Biochemist: The target is a hydrogenase maturation protease from Cyanophyceae: MNETVMVIGYGNDLYSDDGIGQRVANAIATWHLSTVKSLAVSQLIPKLTTTLASVELVIFVNAYLGSESSQVQVQSLLPSLSSLISGHINDPRSLLALTQASYGYCPTAWLVRVPGLYFEVGDDLSPVAETGIAIALVKIIQILDRNNNLWLNFG

The starting minibinder is: RRRRRLLRRLDEALARFARRQPRGNGEVRITITRDEDEDEDEVERFLRRLFAPFPLRRRDGNFVLTLPRRR

Here is the predicted structure of the unmutated complex.
Amino acid sequence: MNETVMVIGYGNDLYSDDGIGQRVANAIATWHLSTVKSLAVSQLIPKLTTTLASVELVIFVNAYLGSESSQVQVQSLLPSLSSLISGHINDPRSLLALTQASYGYCPTAWLVRVPGLYFEVGDDLSPVAETGIAIALVKIIQILDRNNNLWLNFG
Amino acid sequence: RRRRRLLRRLDEALARFARRQPRGNGEVRITITRDEDEDEDEVERFLRRLFAPFPLRRRDGNFVLTLPRRR
């Protein structure tokens, strides 16, 4: 019985540092871990509830507008019915609430927020964003390691 | 466990570097130090998998991670 983890990196990768989430998801795909799947998407949509209903752990990753001193933030999430009712569809807590409502089940959830500096149209990431991506990869491995039922052998 | 000590050390080193990061350069290079009780080949394999899309080079028993700006 294999534990299943989904990492969902979201944000619009046509807009510079708003591509952080997708960059993290794509990096995790290169780990080739059979129990860990990743998705890179431009925004969260209700169709993702079928994916969330099928996993034991989900880790959302996105960018936030920060400064050079801002830090990568890691927080556990619970479904938020009020966020869903308020129409905040791109909020992962709304998606979790929709999953609970639709399937009677909600996975364990975490959010990793990575600071970015530049959100204009562009392909380049700021140095802050690149460093944040590296930190996010470490934070995600730490989340996987702490949950024990997601043991990963690197090497 | 050795992996948890390495992960904690990486987290601290990257956070420290992020606070000092120079503006305006095209590349970011971060030195990742190795404890003397850690096998260099084992640490290299772990770091290369963890940071697979990023260049990693050996330097004097330690490692240098390069964070390119382009996706």

Structural biologist: All structures and binding changes here are computed, not measured.

Biochemist: The first candidate changes binder Phe51 to Met and Pro68 to Ala. Phe51 rests on target Ala134, Leu137 and Val138; Pro68 grazes target Arg23 and Glu130. Does this favour binding?

Structural biologist: It favours predicted binding and becomes the working design. Met51 keeps target Ala134, and Ala68 meets target Pro127. Flexible methionine may fit better than a rigid ring, though either substitution could be responsible.

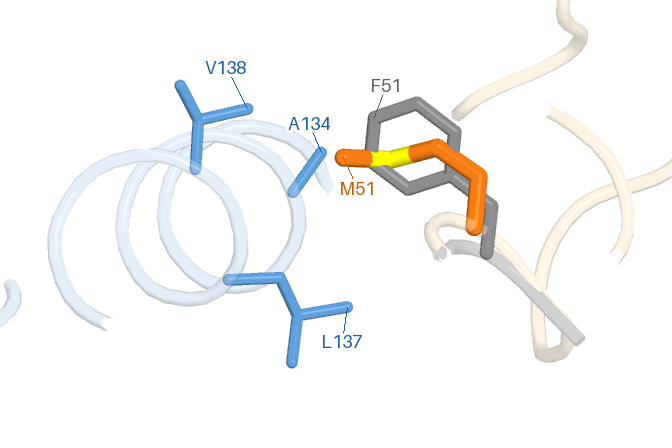
Phe51 to Met, old side chain gray and new orange, with target Ala134, Leu137 and Val138 in blue. These views use one predicted model apiece and draw its polar contacts as dashes; the text goes by what most predictions agree on, which may be fewer bonds.

Biochemist: Is binding preserved with Leu7 to Ile and Ala13 to Glu, in the binder's first helix? Leu7 touches target Ile141 and Trp151; Ala13 has no lasting contact.

Structural biologist: Preserved and improved, in the prediction, so both stay. Ile7 adds target Gln142 while Glu13 remains unengaged, suggesting that isoleucine's branching suits this patch.

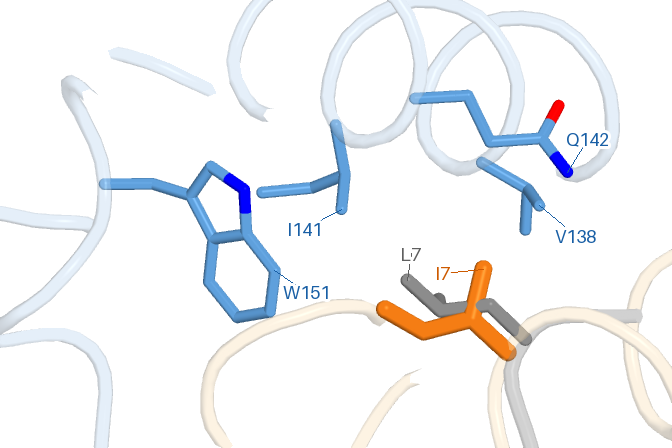
Leu7 to Ile, with target Ile141, Gln142 and Trp151.

Biochemist: How would you classify Leu10 to Phe with Leu50 to Ala? Leu10 meets target Val138; Leu50, in the second helix, meets target Trp31, Ile141 and Phe154.

Structural biologist: Strongly affinity-reducing, as modelled, with no reliable bound arrangement. Alanine probably leaves hydrophobic surface uncovered, and phenylalanine may crowd its site. Neither is kept.

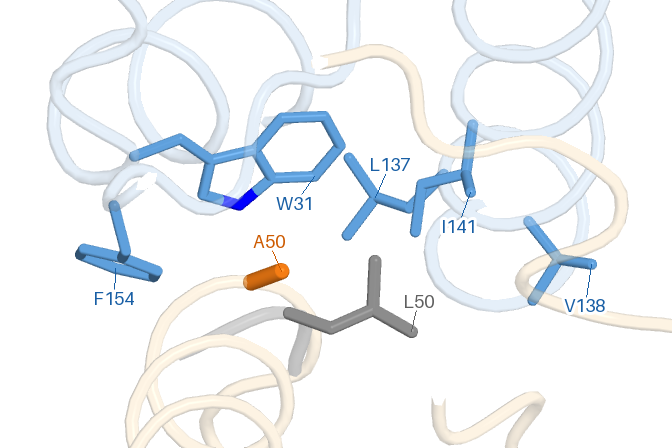
Leu50 to Ala, with target Trp31, Ile141 and Phe154.

Biochemist: Does Leu10 to Thr with Leu14 to Met enhance binding? These leucines cover target Val138, Ala134 and Ile135.

Structural biologist: No, predicted binding falls sharply, and both are dropped. The binder's placement is uncertain, but small, polar threonine may weaken the helix's hydrophobic face.

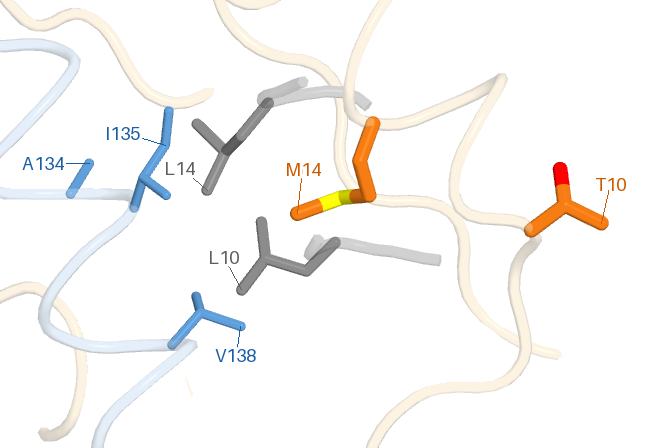
Leu14 to Met and Leu10 to Thr, overlaid on the earlier pose, with target Ala134, Ile135 and Val138.

Biochemist: Next come Met51 to Ala and Phe54 to His, in a binder loop. Both touch target Ala134, and Phe54 also Glu130 and Ile133. Does this candidate bind more or less avidly?

Structural biologist: Far less avidly, by prediction, so the working design stands. No convincing complex emerges; a shorter side chain and a more polar ring plausibly cost the loop its hydrophobic grip.

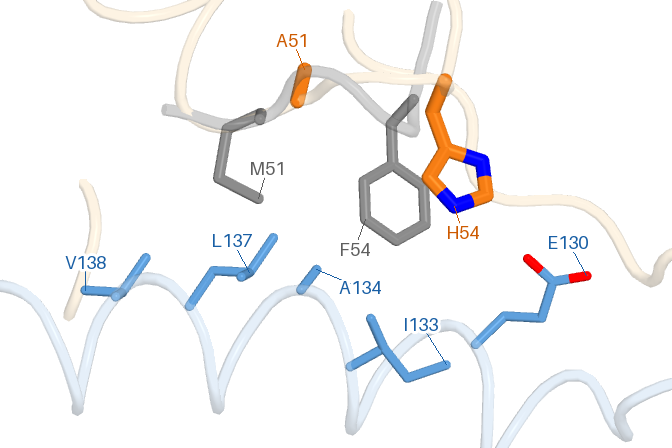
Phe54 to His and Met51 to Ala, overlaid on the earlier pose, with target Ile133, Ala134 and Leu137.

Biochemist: Does Ala18 to Val with Met51 to Gly favour binding? Ala18 brushes target Glu68, Thr131 and Ile135, while Met51 sits on target Ala134.

Structural biologist: It strongly disfavours computed binding and is discarded. There is no dependable placement to inspect, but glycine removes the side chain and may loosen the loop.

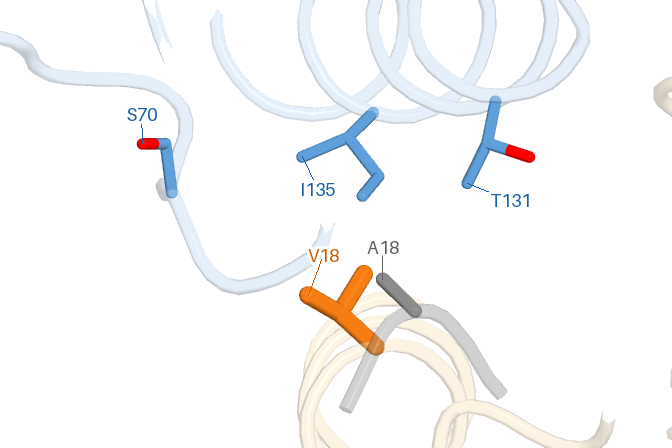
Ala18 to Val, with target Ser70, Thr131 and Ile135.

Biochemist: Is binding preserved with Leu14 to Ile and Pro22 to Ala? Leu14 contacts target Ala134 and Ile135; Pro22 has no steady partner.

Structural biologist: No, it's predicted to be reduced, so neither stays. Ile14 loses target Ala134, and Ala22 only skims target Val128. Leucine's particular shape may matter here.

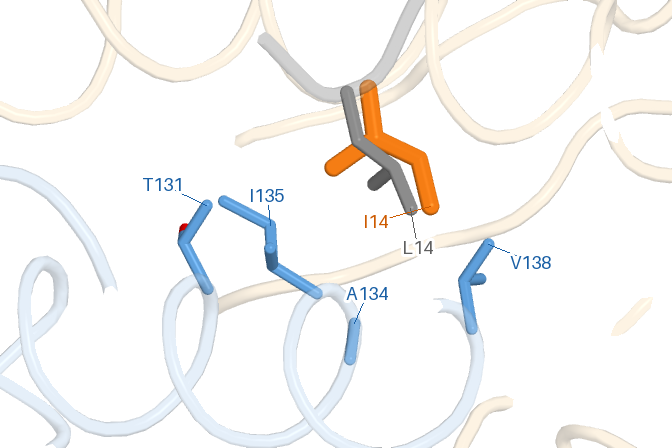
Leu14 to Ile, with target Ala134 and Ile135.

Biochemist: How do you classify Leu67 to Val with Arg70 to Tyr, in the binder's third strand? Leu67 touches target Thr131; Arg70 holds nothing consistently.

Structural biologist: Affinity-enhancing in the model, making this the working design. Val67 shifts to target Ala134, Tyr70 lies against target Pro127, and binder Leu14 and Met51 gain target Val138. Aromatic rings pair well with proline, and smaller valine may let the strand settle closer.

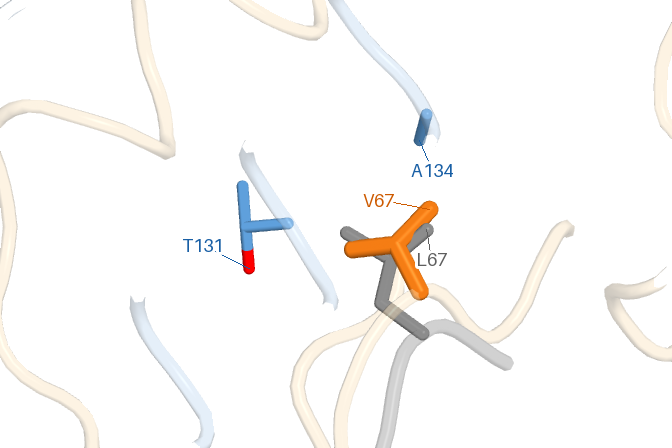
Leu67 to Val, with target Thr131 and Ala134.

Biochemist: Does Gln21 to Leu with Ala68 to Val enhance binding? Gln21 grazes target Glu68; Ala68 contacts target Pro127 and Glu130.

Structural biologist: No, expected binding is about the same, and neither is adopted. Leu21 gains target Pro127, Val128 and Thr131, but Val68 loses target Glu130, as does binder Arg69's backbone hydrogen bond. Gains and losses may cancel.

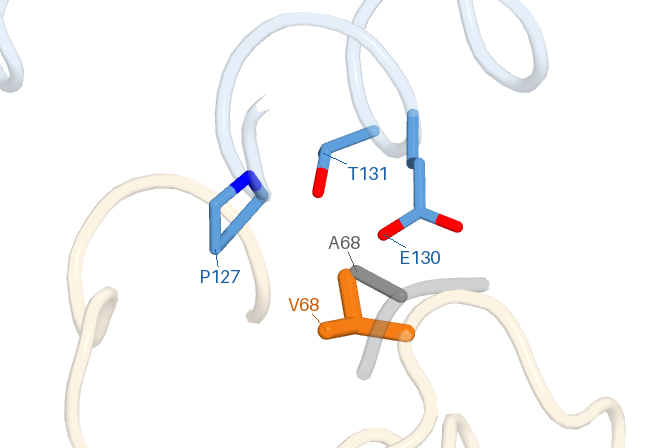
Ala68 to Val, with target Pro127, Glu130 and Thr131.

Biochemist: With Gly24 to Pro and Ala52 to Pro, is binding more or less avid? Of these loop residues, only Ala52 brushes the target, at Thr30.

Structural biologist: About equally avid, as computed, so the working design is unchanged. Pro52 reaches target Ala27 while binder Pro53 loses target Leu137, perhaps an even trade.

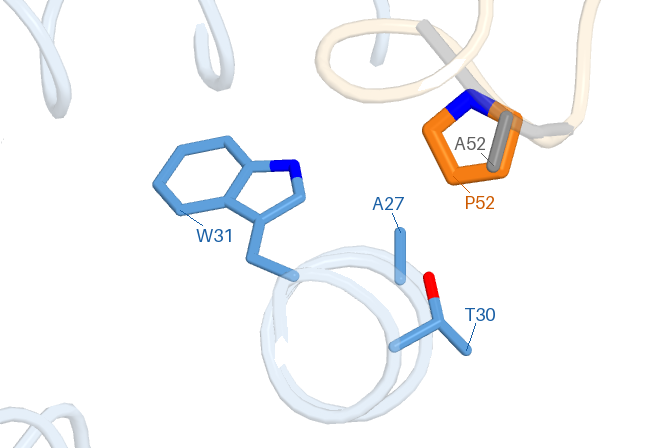
Ala52 to Pro, with target Ala27, Thr30 and Trp31.

Biochemist: Does Arg4 to Tyr with Leu50 to Glu favour binding? Arg4 forms a salt bridge with target Asp145; Leu50 lies against target Trp31, Ile141 and Phe154.

Structural biologist: It heavily disfavours predicted binding, gives no credible complex and is dropped. Tyrosine cannot form that salt bridge, and glutamate would probably bury a charge among hydrophobic groups.

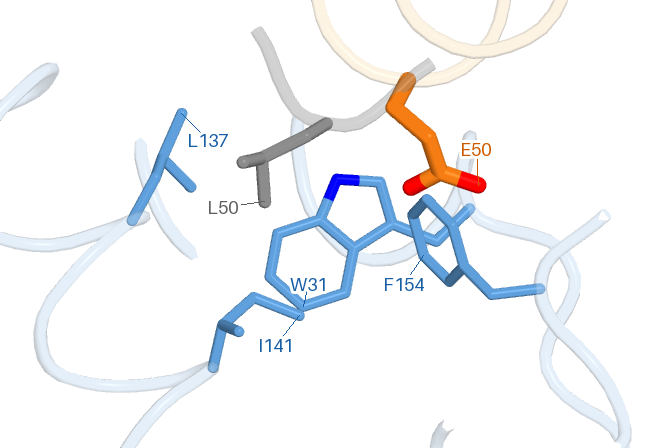
Leu50 to Glu, overlaid on the earlier pose, with target Trp31, Ile141 and Phe154.

Biochemist: Is binding preserved with Met51 to Leu and Leu56 to Val? Met51 now spans target Ala134, Leu137 and Val138; Leu56 has no stable contact.

Structural biologist: No, modelled binding is reduced, and neither is kept. Leu51 misses target Val138, and Val56 remains unengaged. Methionine's long, unbranched chain may follow this surface better.

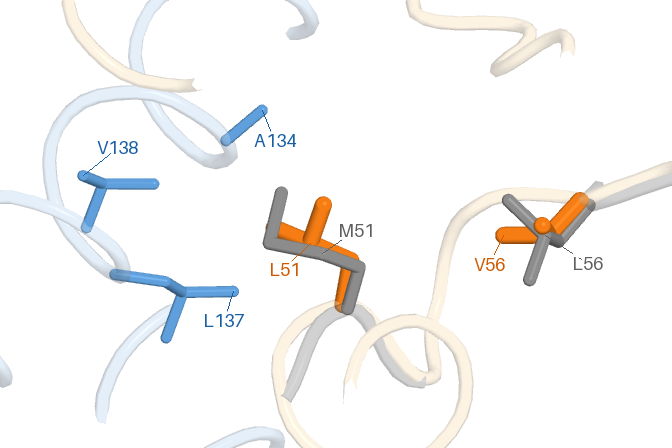
Met51 to Leu and Leu56 to Val, with target Ala134, Leu137 and Val138.

Biochemist: How would you classify Asp11 to Tyr with Phe54 to Tyr? Asp11 touches target Val138, with a salt bridge to Lys139 and a hydrogen bond to Gln142. Phe54 covers target Ile133 and Ala134.

Structural biologist: Strongly affinity-reducing, by prediction, so both go. Tyr11 leans on target Ile135 and Lys139 without either polar interaction. Tyr54 adds hydrogen bonds to the target backbone at Glu130 and Ala134, which apparently cannot compensate.

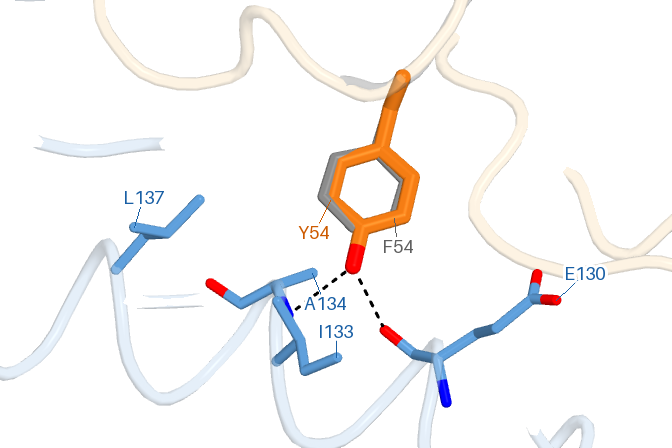
Phe54 to Tyr, with target Glu130, Ile133 and Ala134.

Biochemist: Does Asp11 to Leu with Gln21 to Asp enhance binding? Asp11 has those same partners, and Gln21 just reaches target Glu68.

Structural biologist: No, it reduces computed binding and is set aside. Leu11 touches target Val138 and Lys139, while Asp21 finds no steady partner. Losing the salt bridge and hydrogen bond is the likely cost.

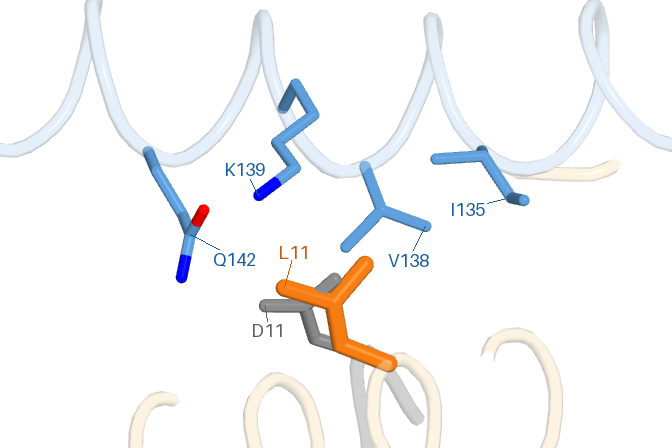
Asp11 to Leu, with target Val138, Lys139 and Gln142.

Biochemist: Would Asp11 to Gln with Phe46 to Glu bind more or less avidly? Asp11 pairs with target Lys139, and Phe46 nestles against target Trp151 and Phe154.

Structural biologist: Much less avidly in the model, with no trustworthy placement, so neither stays. Glutamine lacks the charge to complement lysine, and glutamate probably suits the aromatic patch poorly.

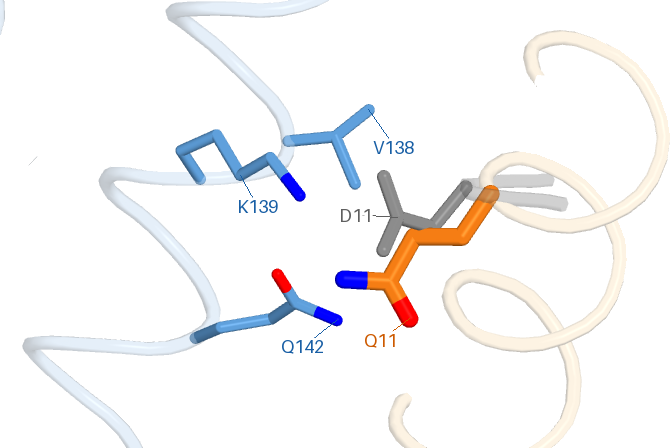
Asp11 to Gln, overlaid on the earlier pose, with target Val138, Lys139 and Gln142.

Biochemist: Does Phe54 to Asn with Tyr70 to Leu favour binding? Phe54 rests on target Ile133 and Ala134, and Tyr70 on target Pro127.

Structural biologist: It greatly disfavours expected binding and is rejected. The bound arrangement is unresolved, but removing both rings plausibly strips away packing.

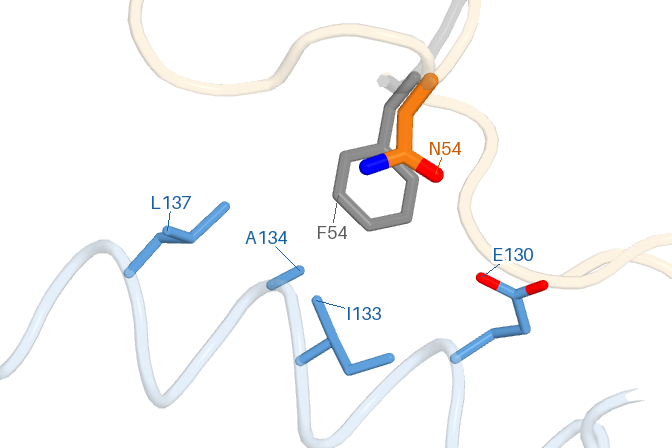
Phe54 to Asn, with target Ile133, Ala134 and Leu137.

Biochemist: Is binding preserved with Arg19 to Gln and Ala68 to Arg? Arg19 has no regular partner; Ala68 meets target Pro127 and Glu130.

Structural biologist: No, predicted binding drops, and the working design stands. Arg68 retains only target Pro127, while binder Val67 and Tyr70 lose their packing. Bulky arginine may displace the strand.

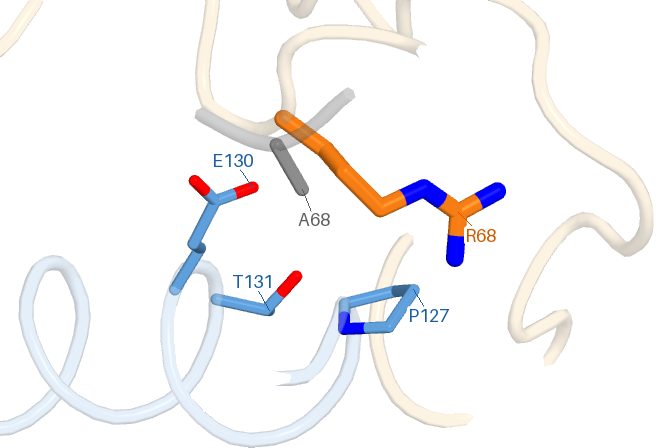
Ala68 to Arg, with target Pro127, Glu130 and Thr131.

Biochemist: Which design is best overall?

Structural biologist: The one carrying Leu7 to Ile, Ala13 to Glu, Phe51 to Met, Leu67 to Val, Pro68 to Ala and Arg70 to Tyr. It is predicted to bind far better than the start, with a confidently modelled interface: RRRRRLIRRLDEELARFARRQPRGNGEVRITITRDEDEDEDEVERFLRRLMAPFPLRRRDGNFVLTVARYR

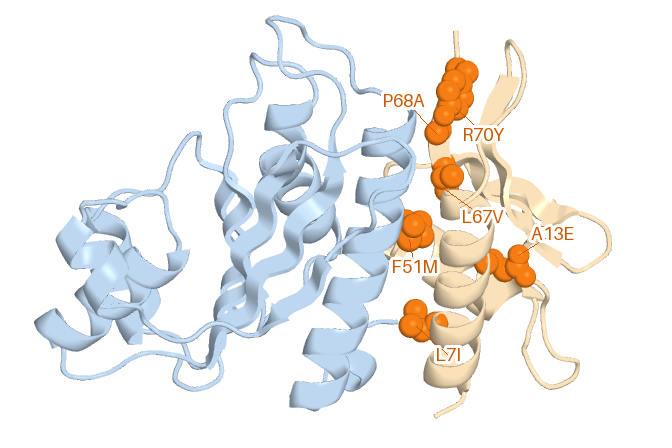
The final complex, target pale blue and binder pale orange, with side chains that differ from the start as orange spheres.

Biochemist: What does this target want from a binder?

Structural biologist: Substitutions come in pairs, so individual roles are inferred. The predictions favour hydrophobic coverage of the target helix from Ile133 to Ile141, supplied by binder Ile7, Leu10, Leu14, Leu50, Met51, Phe54 and Val67. Binder Phe46 and Leu50 cover the target's aromatic Trp31, Trp151 and Phe154, while small Ala68 and aromatic Tyr70 suit target Pro127.

Around that core, they favour complementary charges: binder Asp11 against target Lys139, and binder Arg4 against target Asp145. Binder Arg49 adds hydrogen bonds to the target backbone. They argue against tiny or polar replacements in the binder's hydrophobic face, removing the charge at position 11, or putting arginine at 68. Even conservative swaps at binder positions 14 and 51 deserve caution, because shape appears to matter alongside hydrophobicity.